The binder covered a patch of helices, strands and loops where aromatic side chains lay among charged ones, on a 3D domain-containing protein from Paenibacillaceae. The binder itself was a three-helix miniprotein of 65 residues. All the structures and binding effects described here were computed, and none was measured.

Target sequence: MHPNWVVVPSFRDRVRKLENQSKKRPVRSSVQINRGNPSTTVLAAPDDERVIRTVSVMATGYTAGIESTGKNRNHPQYGITYSGVKVRRDKRTVSTIAADLRVFPIGTILYIPGYGYGVVADKGSAIKGKKIDLYFSTTKQVYKEWGKKKVEVQVVKRGRGKLTEAMLKELGQVMQVNKEVPVDVWESA

Starting binder sequence: MSPFERLELLARRYIEANKNGDEERADRLMREIHRTIAYMKEHEGFNDDDEDAFYDILHYYVRAI

Predicted complex (target, then binder):
Amino acid sequence: MHPNWVVVPSFRDRVRKLENQSKKRPVRSSVQINRGNPSTTVLAAPDDERVIRTVSVMATGYTAGIESTGKNRNHPQYGITYSGVKVRRDKRTVSTIAADLRVFPIGTILYIPGYGYGVVADKGSAIKGKKIDLYFSTTKQVYKEWGKKKVEVQVVKRGRGKLTEAMLKELGQVMQVNKEVPVDVWESA
Amino acid sequence: MSPFERLELLARRYIEANKNGDEERADRLMREIHRTIAYMKEHEGFNDDDEDAFYDILHYYVRAI
């Protein structure tokens, strides 16, 4: 038996469901404390001599959540990138990003104005060509901090197709001290 | 038009603007979405969990393009 009532949620239906949930609660006054400019915590762009090349890309955002990946917290691969490392957002060192691996191989380090440094750790079926997908902890952060926009990214290190948790730990430790990507990171393999 | 209806309309237009590559229109629509949500949080009982849910819904359809 194939039900004719298979509901395929539309955008409108899902927003209607949200409206019904919201209307069940009493109205509350909420005051949000405005914090300072978030961009003051993002590392400075690299010196010109450190930039291998500049590439114009379309940058979107994603999370580890089901709305982005189709995986919930119970999935064995929740938050695990194609390279095998866990997703992370860290304005003070490096965040993981997704890219087309033919354009930016795994391990490539980019500076992304307004976002900070990203290391290519992941791929996506919709992330092809000069397109990248920036990791954020929540979808709210995606739309409050980034949206969807063209940016000029600066390649600081070419990837060699591999990225490990040990490599990220090494990079993060150096970047916390030096506030930049070191010239010789990962060259002592 | 209710704030929820306005929010739904703005979001559909935002999805359409992204599908068409109209970055300027998408930016204007996102600013209107932010303002509408701010109004709803002050006047309509829309809380932080509702806002998170809305952006989860929106992002699902934006990524489906």

Each mutant was built on the best design up to that point, called the parent sequence, and compared with it.

## Mutant 1: Y14→P

With Y14→P, the binder was predicted to hold the target less firmly. In the first helix, Y14 had rested against the target's Y143, whereas the mutant could not be placed reliably. Proline removes the aromatic ring and tends to disrupt helices, and either effect could have contributed.

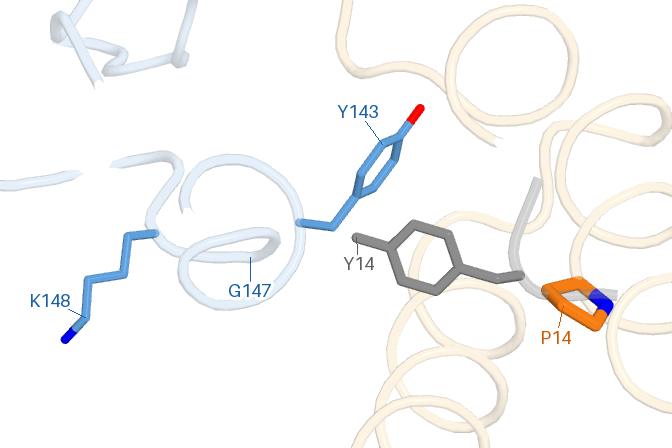
Y14→P near the target's Y143, G147 and K148, with the old side chain gray, the new one orange and target residues blue. Only one of the repeated predictions is pictured each time, with dashes for its possible hydrogen bonds; the description keeps to bonds found in a majority of the models.

## Mutant 2: F4→Y

When the binder underwent F4→Y, its complex was expected to form about as readily. F4, in the first helix, had lain against the target's L18, E19 and S22. Tyrosine kept the L18 and E19 contacts and hydrogen-bonded to S22, but the binder's D50 lost its own bond to that serine, so the changes may have canceled. The edit was not kept.

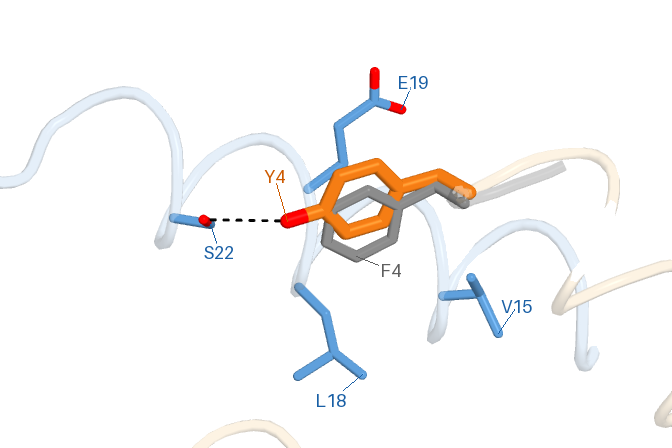
F4→Y beside the target's V15, L18, E19 and S22.

## Mutant 3: Y14→R and E44→L

Together, Y14→R and E44→L were a predicted loss for binding, and no dependable pose emerged. The binder's Y14 had packed against the target's Y143, while E44, in a loop, had only grazed the target's S22 and V27. Losing the tyrosine was a plausible cause, but the two edits could not be separated.

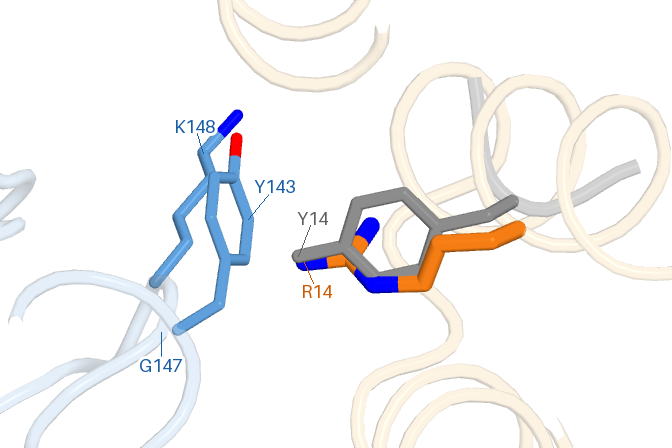
Y14→R near the target's Y143, G147 and K148.

## Mutant 4: D48→H

By the model's reckoning, the D48→H mutant bound about as well as the parent sequence. In the third helix, D48 had hardly reached the target's Q32 and K140. Histidine formed a hydrogen bond to K140, but the binder's F46 and D50 lost contacts with the target's L18 and S22, respectively. The edit was set aside.

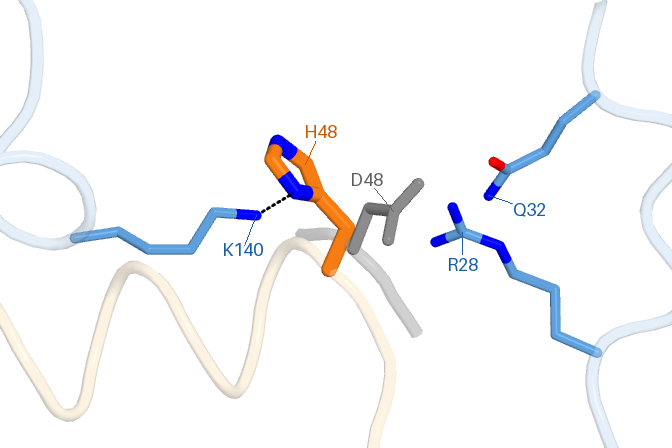
D48→H with the target's R28, Q32 and K140.

## Mutant 5: H59→A

With H59→A, the binder's computed hold on the target weakened. From the third helix, H59 had packed against the target's E67, T139 and Y143, and hydrogen-bonded to Y143 and the backbone of G61. The mutant had no trustworthy pose, probably because alanine's methyl group could not fill that space.

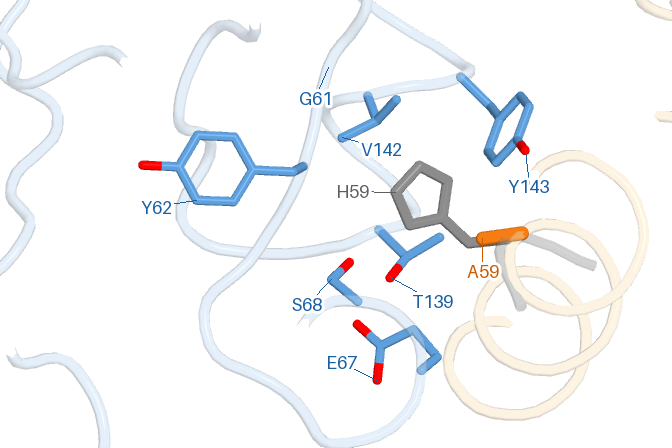
H59→A among the target's G61, E67, T139 and Y143.

## Mutant 6: Y61→F

After Y61→F, the complex was predicted to form about as readily as before. The third helix's Y61 had touched the target's F11 and hydrogen-bonded to the backbone of P9 and F11. Phenylalanine gave up those bonds but packed against the target's S10, F11 and R14, suggesting that the hydroxyl was dispensable. The parent sequence stood.

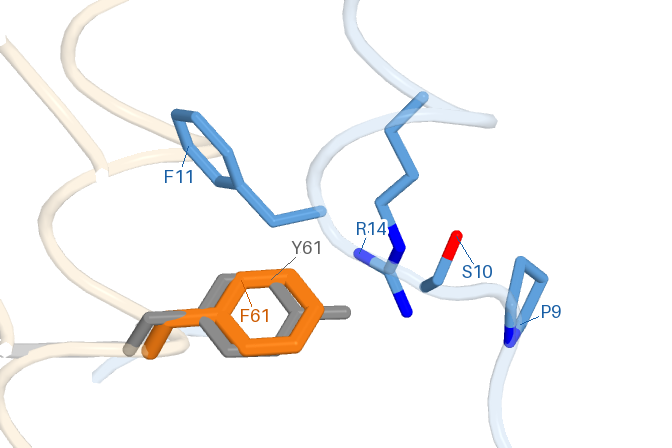
Y61→F against the target's P9, S10, F11 and R14.

## Mutant 7: R12→L

R12→L was roughly binding-neutral in the prediction. The binder's R12, in the first helix, had leaned on the target's F11, close to the like charge of the target's own R12. Leucine removed that pairing and packed on both residues. Meanwhile the binder's E8 gained a salt bridge to the target's R16 but left F11 and V15. With no net benefit, the edit was dropped.

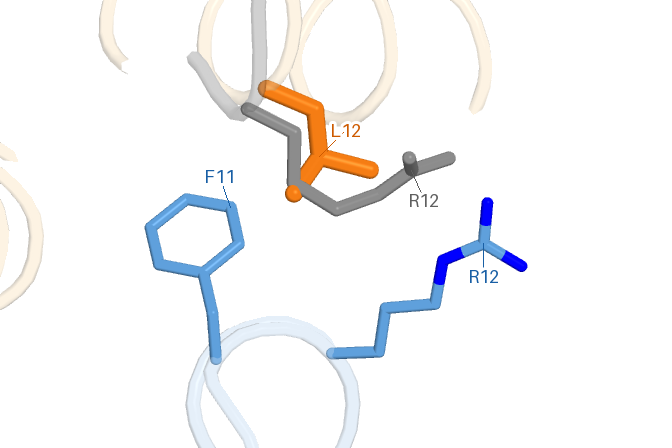
R12→L beside the target's F11 and R12.

## Mutant 8: E8→R

The model rated the E8→R mutant about as good a binder as the parent sequence. In the first helix, E8 had contacted the target's F11 and V15 and formed a salt bridge with its R12. Arginine found no lasting partner, the pose shifted, and other first-helix contacts with F11 disappeared. Such tolerance of a charge reversal suggested that the bridge contributed little. The edit was not retained.

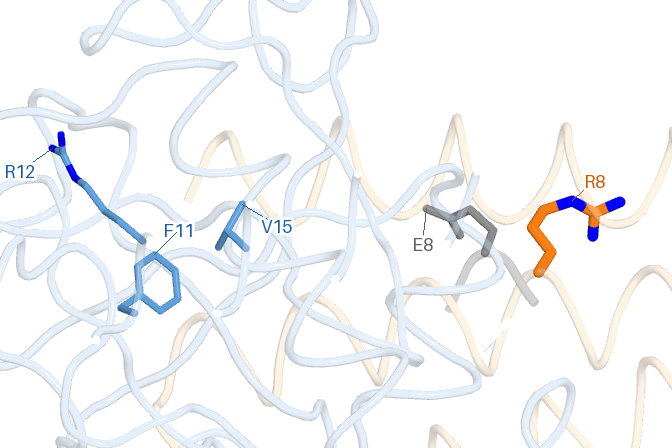
E8→R near the target's F11, R12 and V15.

## Mutant 9: H59→M

With H59→M, the binder was predicted to hold the target about as firmly. Methionine lacked the histidine's hydrogen bonds to the target's G61 and Y143, but still packed on E67, T139 and Y143 and also reached V142. Set beside alanine, this implied that filling the space mattered more than the bonds. Histidine stayed.

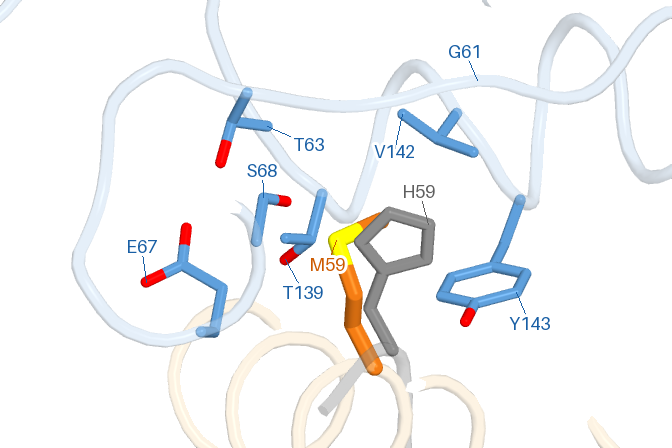
H59→M among the target's G61, E67, T139, V142 and Y143.

## Mutant 10: N18→L

When the binder underwent N18→L, its complex was expected to form far more readily. The first helix's N18 had only brushed the target's K148, and leucine made no persistent contact in this mutant. Elsewhere, the binder's V62 settled onto the target's Y143, while the binder's I15 left the target's F11. Leucine favors helices more than asparagine does and may have steadied the fold, but the contacts alone did not explain so large an effect. This became the parent sequence.

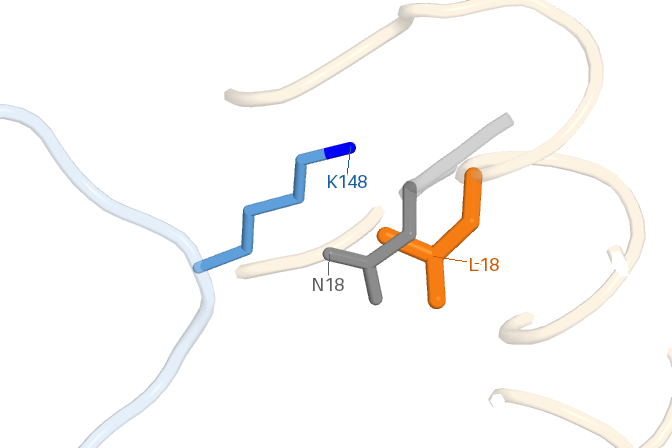
N18→L near the target's K148.

## Mutant 11: E51→D

E51→D was a predicted gain for binding. In the third helix, both the old glutamate and the new aspartate packed against the target's K140 and formed a salt bridge with it. The shorter acid may have held that bridge with less freedom to move, although the contacts showed no difference. The edit joined N18→L in the parent sequence.

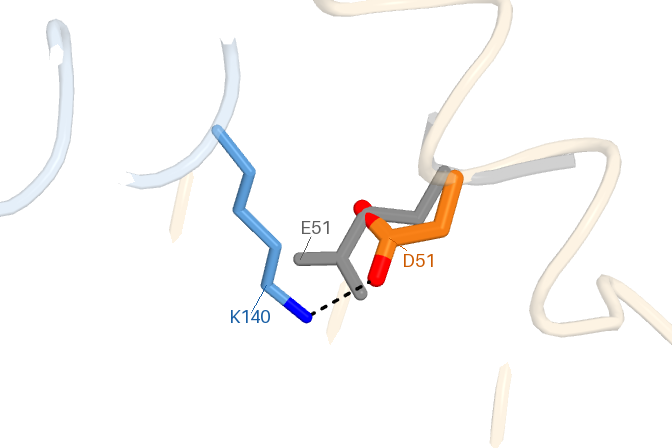
E51→D beside the target's K140, with the old binder laid onto the new pose.

## Mutant 12: F4→Y

By the model's reckoning, F4→Y now gave a weaker binder than the parent sequence. The binder's F4 no longer had a stable target contact, while tyrosine touched the target's E19 and hydrogen-bonded to S22. Those additions did not account for the decline, but the once-neutral edit showed that effects can depend on the surrounding sequence. It was discarded.

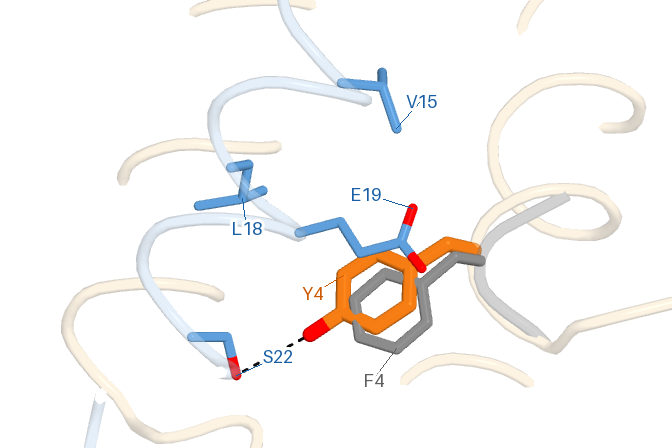
F4→Y near the target's V15, L18, E19 and S22, with the old binder laid onto the new pose.

## Mutant 13: F46→L

With F46→L, the binder held the target less firmly in the model. F46, in the loop before the third helix, had no consistent target contact in the parent sequence, and leucine merely skimmed the target's S22. The interface offered no explanation, though the ring may have supported the binder's own fold. Phenylalanine remained.

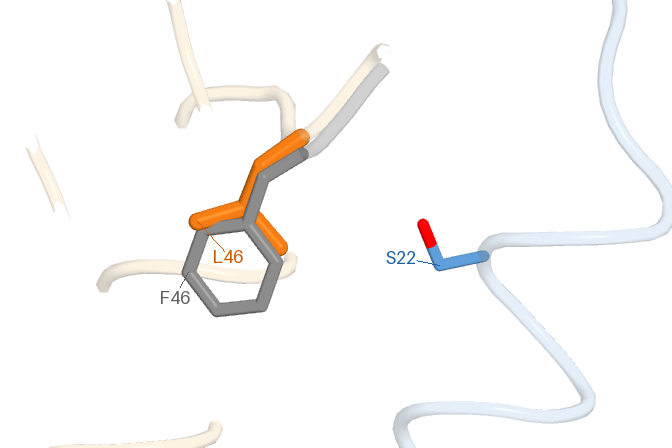
F46→L near the target's S22, with the old binder laid onto the new pose.

## Mutant 14: E8→Q

Following E8→Q, the complex was expected to form about as readily. The binder's E8 had no steady partner by then, and glutamine scarcely met the target's F11. The pose moved, and the binder's I57 lost touch with the target's R14. As with arginine, the charge at this position seemed unimportant, and the edit was not adopted.

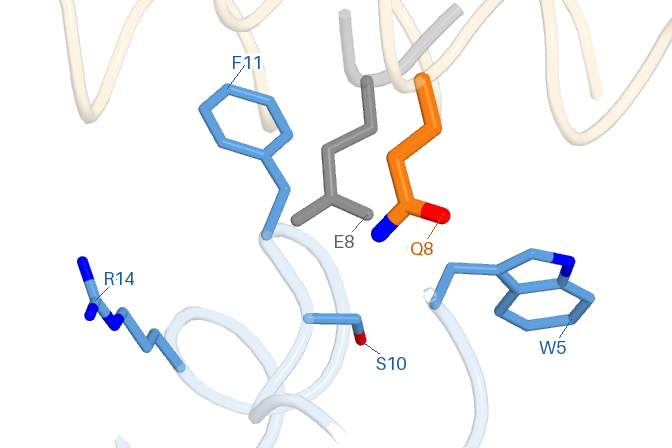
E8→Q near the target's W5, S10, F11 and R14.

## Mutant 15: H59→S

H59→S was a large predicted loss for binding. The binder's histidine had packed on the target's T139 and Y143 and hydrogen-bonded to G61 and Y143, whereas the serine mutant yielded no credible pose. Serine can form hydrogen bonds but, like alanine, was probably too short for a space that methionine could fill.

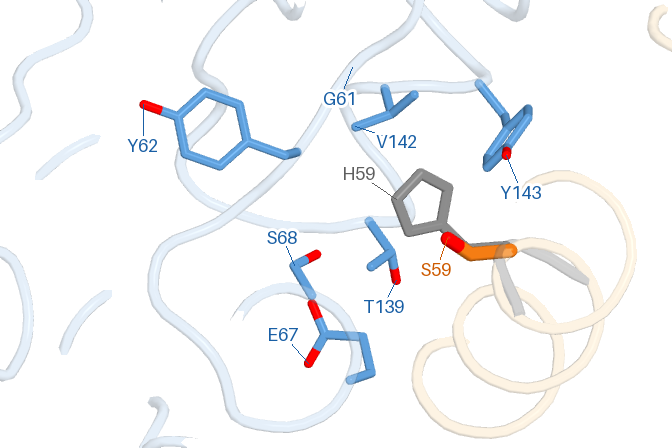
H59→S among the target's G61, E67, T139 and Y143, with the mutant laid onto the earlier design's pose.

## Mutant 16: F4→Y and D56→L

The model judged the mutant carrying F4→Y and D56→L a stronger binder than the parent sequence. Neither residue at binder position 4 held a steady contact. In the third helix, D56 had hydrogen-bonded to the target's T139 but sat near the like-charged E67. Leucine gave up those bonds and packed on E67 in a shifted pose, plausibly relieving repulsion. Since F4→Y alone had been unfavorable in this same parent sequence, D56→L was the likelier source of the gain, though it was never tested singly. Both edits were carried forward.

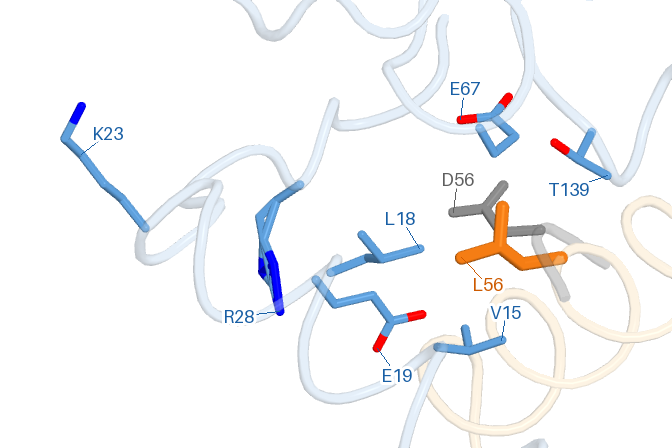
D56→L, with target residues including E67 and T139.

## Mutant 17: Y14→F

With Y14→F, the binder was predicted to hold the target far less firmly. Phenylalanine still touched the target's Y143 and added W146, but the pose shifted. The binder's E23 left the target's K149, while the binder's Y4 and E8 picked up contacts around the target's E19, S22 and F11. The tyrosine hydroxyl may have helped position the binder, although it had shown no hydrogen bond to the target. Tyrosine was retained.

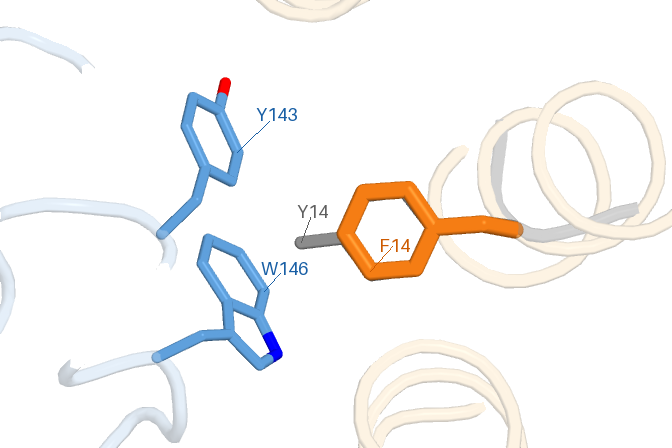
Y14→F beside the target's Y143 and W146, with the old binder laid onto the new pose.

## The final design and its interface

The best design was mutant 16, carrying F4→Y, N18→L, E51→D and D56→L. It had a confidently modelled interface and was predicted to bind far better than the starting design.

Final binder sequence: MSPYERLELLARRYIEALKNGDEERADRLMREIHRTIAYMKEHEGFNDDDDDAFYLILHYYVRAI

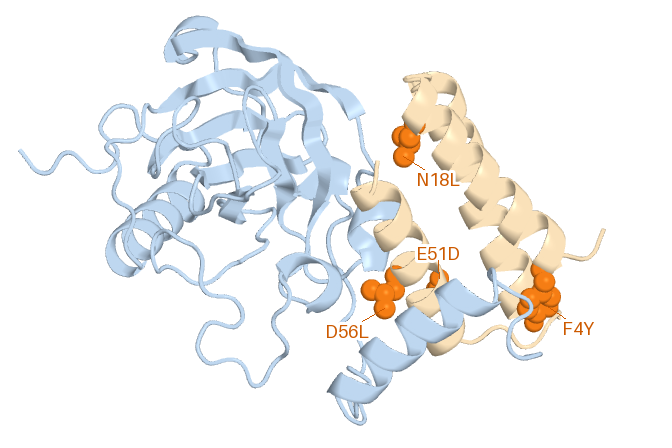
The final complex, with the target pale blue, the binder pale orange and side chains that differ from the start as orange spheres.

The predictions favored a binder organized around the target's Y143, which was contacted by the binder's Y14, M30, H34, Y55, L58, H59 and V62. Position 14 did best as tyrosine, and position 59 called for a sizable side chain, histidine or methionine.

Around that center, they favored leucine at binder position 18, which ended up against the target's K148, and aspartate at 51, facing the target's K140. They probably also favored a nonpolar residue at 56, beside the target's E67. The binder's R63 formed a salt bridge with the target's D133, but was never varied.

The predictions argued against small residues at binder position 59, replacing Y14 even with phenylalanine, trading F46 for leucine and, more tentatively, placing an acid next to the target's E67. Adjusting contacts around the target's F11 and S22 brought no computed gain on its own.